User: The target is glycosyltransferase family protein 64 C3 from Arabidopsis thaliana: DPDPCDATNQREFQKLRSDQITVLINGYSEYRIPLLQTIVASYSSSSIVSSILVLWGNPSTPDQLLDQLYQNLTQYSPGSASISLIQQSSSSLNARFLPRSSVDTRAVLICDDDVEIDQRSLEFAFSVWKSNPDRLVGTFVRSHGFDLQGKEWIYTVHPDKYSIVLTKFMMMKQDYLFEYSCKGGVEMEEMRMIVDQMRNCEDILMNFVAADRLRAGPIMVGAERVRDWGDARNEEVEERVRDVGLSSRRVEHRKRRGNCIREFHRVMGKMPLMYSYGKVVNSVGEQGLCRKAGKLVFCDRD

The starting binder is a nanobody, numbered sequentially along its chain: QVQLQESGGGLVQPGGSLRLSCAASGFTFSDYAMSWVRQAPGEGREWVSSISSSGGSTYYADSVKGRFTIARDNVKNTLYLLMDSLKSDDTAVYYCARDYEDSSGYWYFDLWGQGTQVTVSS

How does it sit on the target?

Expert: It has no reliable placement, so no contacts can be assigned. All structures and outcomes here are computed predictions, untested by experiment.

User: Would one expect E101Y/Y106E, in the binder's CDR3 loop, to bind less well than the start?

Expert: No, comparably poor binding is expected. Swapping the acid and the aromatic ring leaves the binder unsettled.

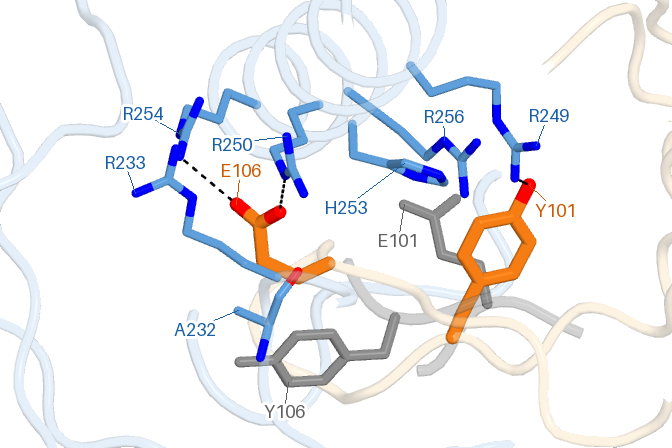
E101Y/Y106E near target R249, R250 and H253, with old side chains gray, new ones orange and target residues blue. Dashes in these pictures mark polar contacts in a single prediction; a bond that most other predictions lack is treated as absent in the text.

User: Does Y100L/S103D/G105S, also in CDR3, hurt predicted binding?

Expert: No, it stays just as poor. The loop loses a ring and gains an acid without finding a convincing position.

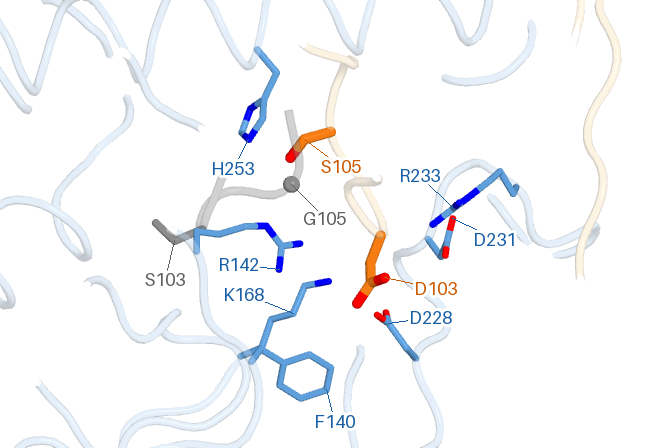
S103D/G105S near target K168 and H253, with the old binder overlaid on the new pose.

User: Is the D99E/E101Y candidate predicted to bind more strongly or weakly than the start?

Expert: Neither. A longer acid at CDR3 position 99, paired with the tyrosine, still yields no dependable interface.

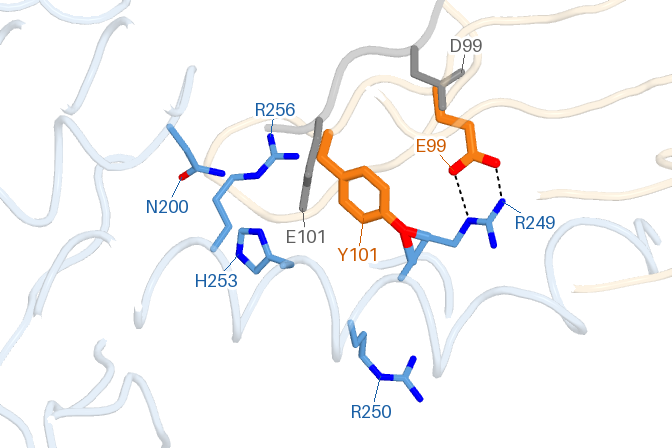
D99E/E101Y near target N200, R249 and R256.

User: Will the target be bound less tightly in the model after A33W/E101Y?

Expert: No, equally poorly. With this bulky ring in CDR1, placement remains uncertain, and the start is still the current lead.

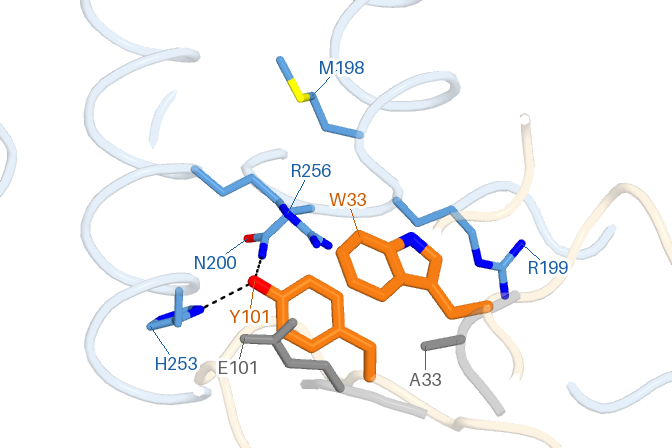
A33W/E101Y near target M198, R199 and R256.

User: Is A33W/D99E/E101Y/W107G expected to bind less well than the current lead?

Expert: No, far better binding is expected, and this becomes the current lead. W33 lies against target M198, R199 and R256 and hydrogen-bonds to the backbone of Q197 and M198. E99 forms salt bridges with target R249 and R256, though near the acidic E252. Y101 meets target L93 and hydrogen-bonds to R96 and D112, while G107 only grazes R249.

Removing the large W107 may let the loop settle, but W33 and E99 are also together for the first time, so no single replacement earns the credit.

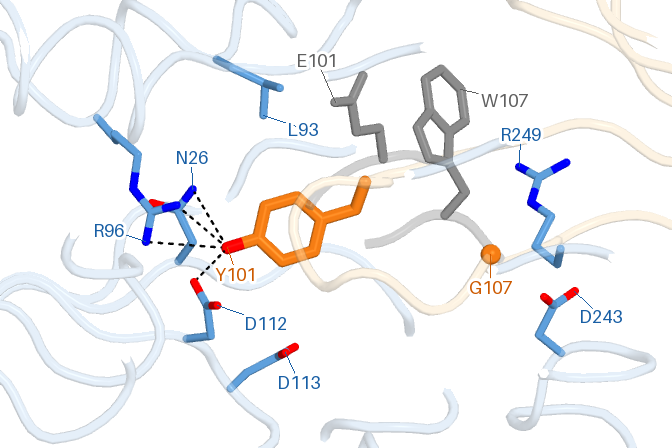
E101Y/W107G near target R96, D112 and R249, with the old binder overlaid on the new pose.

User: Binder Y106 now hydrogen-bonds to target D231 and R233 and rests against L246. Does Y106E hurt predicted binding?

Expert: Yes, slightly. The binder shifts, and E106 merely brushes target R142 and H253. New contacts, including binder Y32 with target Y28, may partly offset losing the tyrosine.

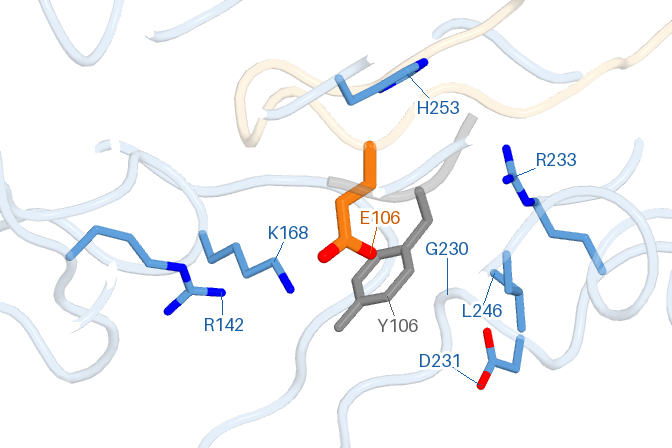
Y106E near target R142, D231, R233 and H253.

User: In CDR2, S50 skims target R249, E252 and R256, and S57 has no consistent partner. Is S50D/S57Y/Y106E a stronger or weaker predicted binder than the current lead?

Expert: Neither, about on par, so it is not kept. In a shifted pose, D50 forms salt bridges with target R249 and R256, and Y57 leans on Q197 and M198. Repulsion may cancel those gains, since D50 lies near target E252, and E106 near D228 and D231.

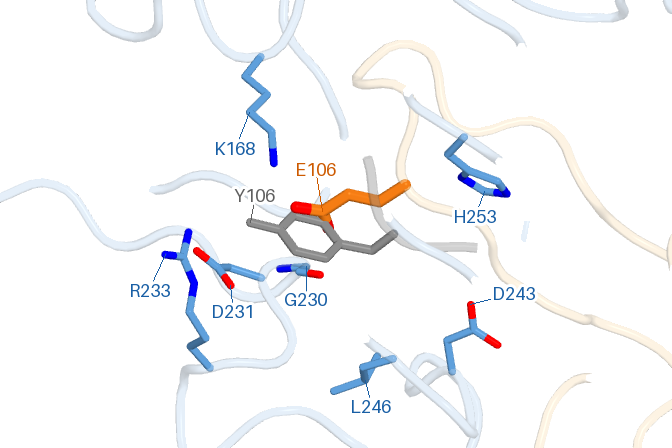
Y106E near target D231, R233 and L246.

User: Will modelled binding be less tight with just S50D/Y106E?

Expert: Yes, far less tight, and the binder loses its defined placement. Only Y57 separates this from the previous candidate, so its packing probably supports that combination. Adding D50 to Y106E alone makes things worse.

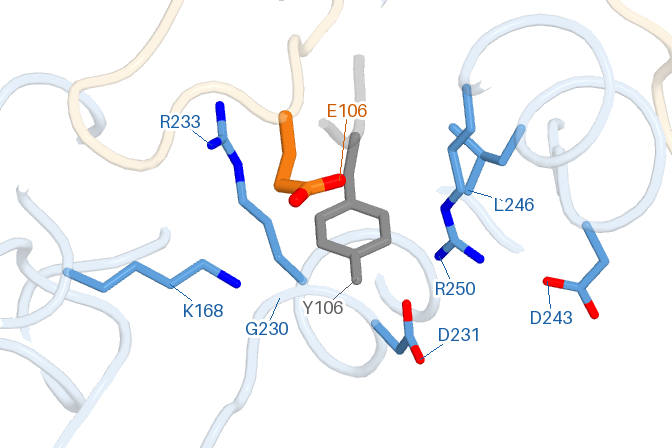
Y106E near target D231, D243 and R250.

User: The backbone of binder G105 hydrogen-bonds to target H253. Would one expect G105S to bind less well?

Expert: No, one would expect better binding, and it becomes the current lead. S105 has only glancing contact with H253, so its contacts don't explain the gain. Serine may restrict the loop's flexibility.

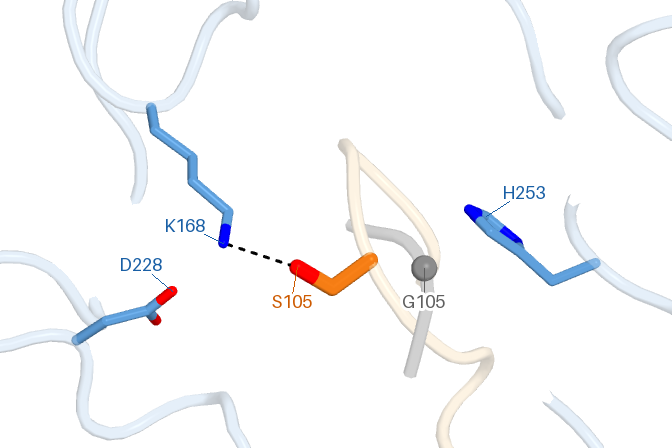
G105S near target K168, D228 and H253.

User: In this lead, Y101 has no lasting contact, while S104 hydrogen-bonds to target D112 and sits against K168. Does Y101K/S104Y hurt predicted binding?

Expert: Yes, badly. The binder adopts a different pose, with K101's backbone bonding to target R199, and Y104 lying against N26, G27, Y28 and L93. Tyrosine may be too large for the serine's site, though the lysine could share the blame.

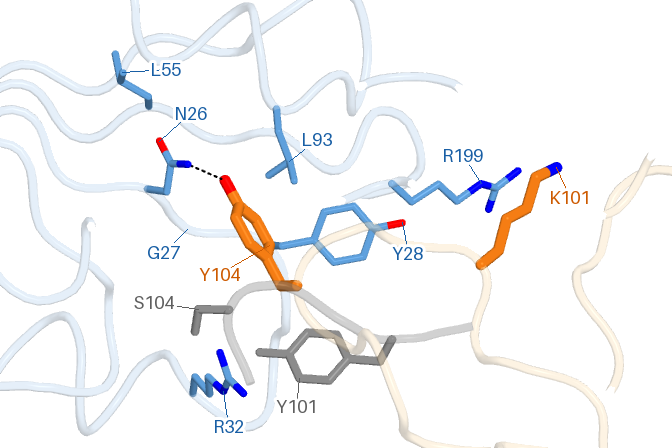
Y101K/S104Y near target N26, Y28 and R199, with the old binder overlaid on the new pose.

User: Binder Y100 rests on target Y28. Is the Y100L candidate predicted to be stronger or weaker?

Expert: Far weaker. Leucine still reaches Y28, but the binder shifts, losing hydrogen bonds from its S103 to target D112 and its D110 to Y28. The flat ring may position the loop in a way a branched side chain cannot.

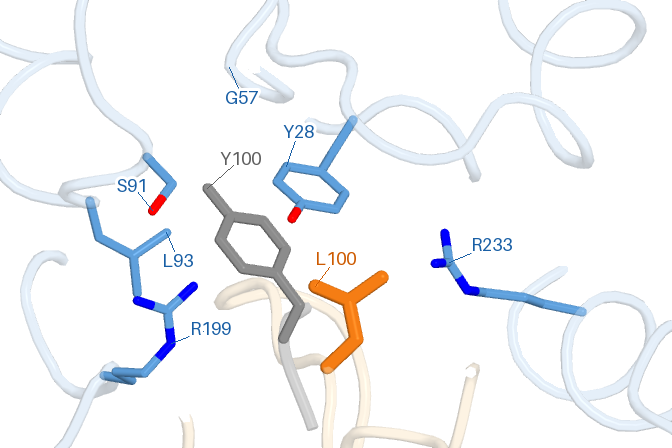
Y100L near target Y28, L93 and R199.

User: Binder Y106 now packs against and hydrogen-bonds to target R250, S50 grazes R249 and R256, and S57 remains free. Will S50D/S57Y/Y106E loosen modelled binding in this lead?

Expert: No, it is about equally tight, and the current lead stays. D50 pairs with target R249 and R256, Y57 covers Q197, M198 and N259, and E106 forms a salt bridge with R250. The pose shifts, and losses elsewhere, including binder S104 against target K168, may balance these gains.

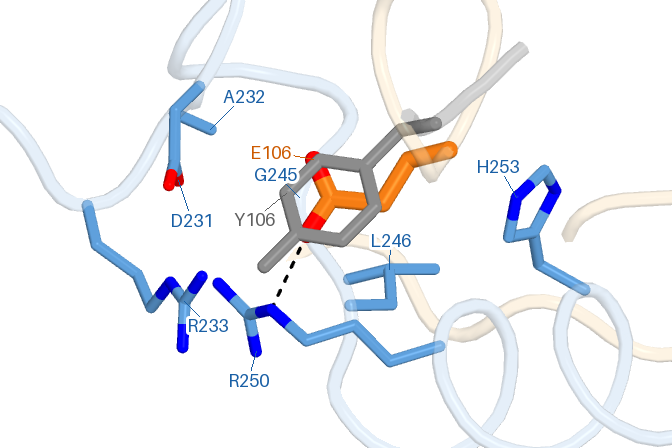
Y106E near target L246, R250 and H253.

User: In the binder's CDR2, S50 still skims target R249 and R256, and S53 lightly contacts target Q197. Is S50D/S53G expected to bind less well than the current lead?

Expert: No, better binding is predicted, making this the current lead. D50 bridges to target R249 and R256 despite nearby E252, while G53 has no stable contact. The binder shifts, bringing its V37 against target L246 and its Y108 against V244. Since D50 brings no net gain in earlier combinations, glycine may help CDR2 accommodate it, but neither replacement is tested alone.

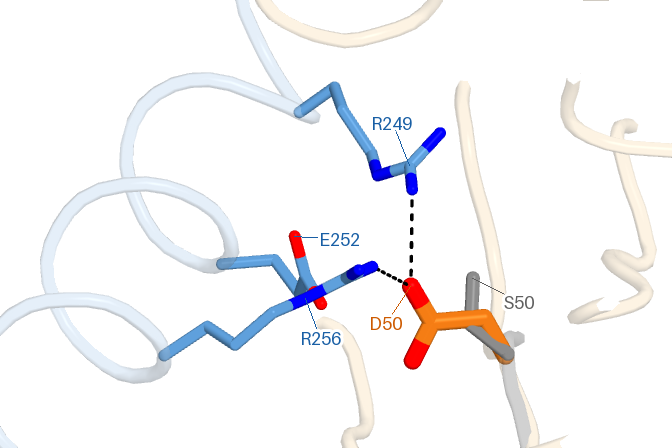
S50D near target R249, E252 and R256.

User: Binder Y59 lies along target E252, K255 and R256. Binder Y108 touches V244 and hydrogen-bonds to R32, D114 and the G230 backbone. Does Y59W/Y108W hurt predicted binding?

Expert: Yes, it does. W59 keeps the same neighbors and adds target N259. W108 settles against target Y28, D243 and V244 without the tyrosine's hydrogen bonds, and binder D102 loses its salt bridge to R32. That points toward position 108, although the two replacements are not separated.

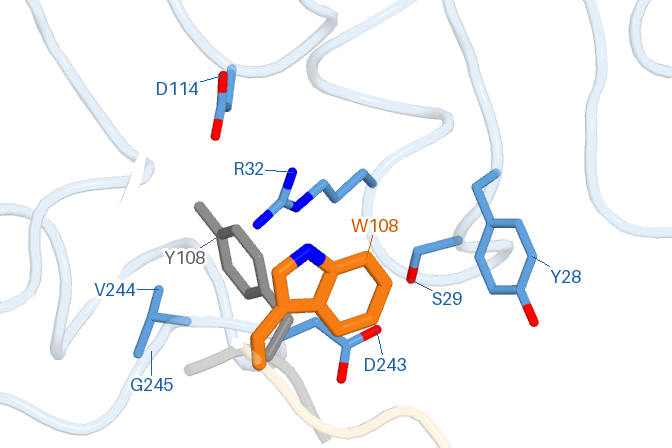
Y108W near target Y28, R32, D114 and V244.

User: Which design comes out best overall?

Expert: The one carrying A33W/S50D/S53G/D99E/E101Y/G105S/W107G: QVQLQESGGGLVQPGGSLRLSCAASGFTFSDYWMSWVRQAPGEGREWVSDISGSGGSTYYADSVKGRFTIARDNVKNTLYLLMDSLKSDDTAVYYCAREYYDSSSYGYFDLWGQGTQVTVSS

It is predicted to bind far better than the start, with moderate confidence in its interface.

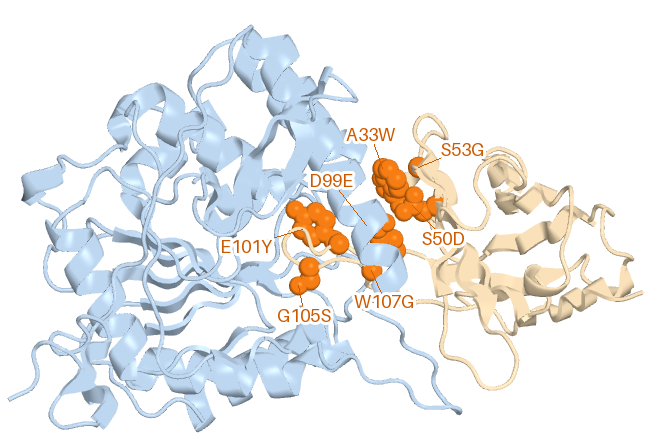
The final complex, with the target pale blue, the binder pale orange and changed side chains as orange spheres.

User: What does this target want from a binder?

Expert: The predictions favor acids at binder positions 99 and 50 facing the target's helical R249 and R256, though D50 is part of a gain only alongside G53. They favor tryptophan at 33 against target M198 and R199, and tyrosines at 100 for packing and at 106 and 108 for both packing and hydrogen bonds. Small residues complete the favored CDR3: serine at 104 and 105, and glycine at 107.

They disfavor leucine at 100, the pairs Y101K/S104Y and Y59W/Y108W, and S50D/Y106E without Y57. Acids lie among this target's arginines, which may be why an extra salt bridge does not guarantee better predicted binding.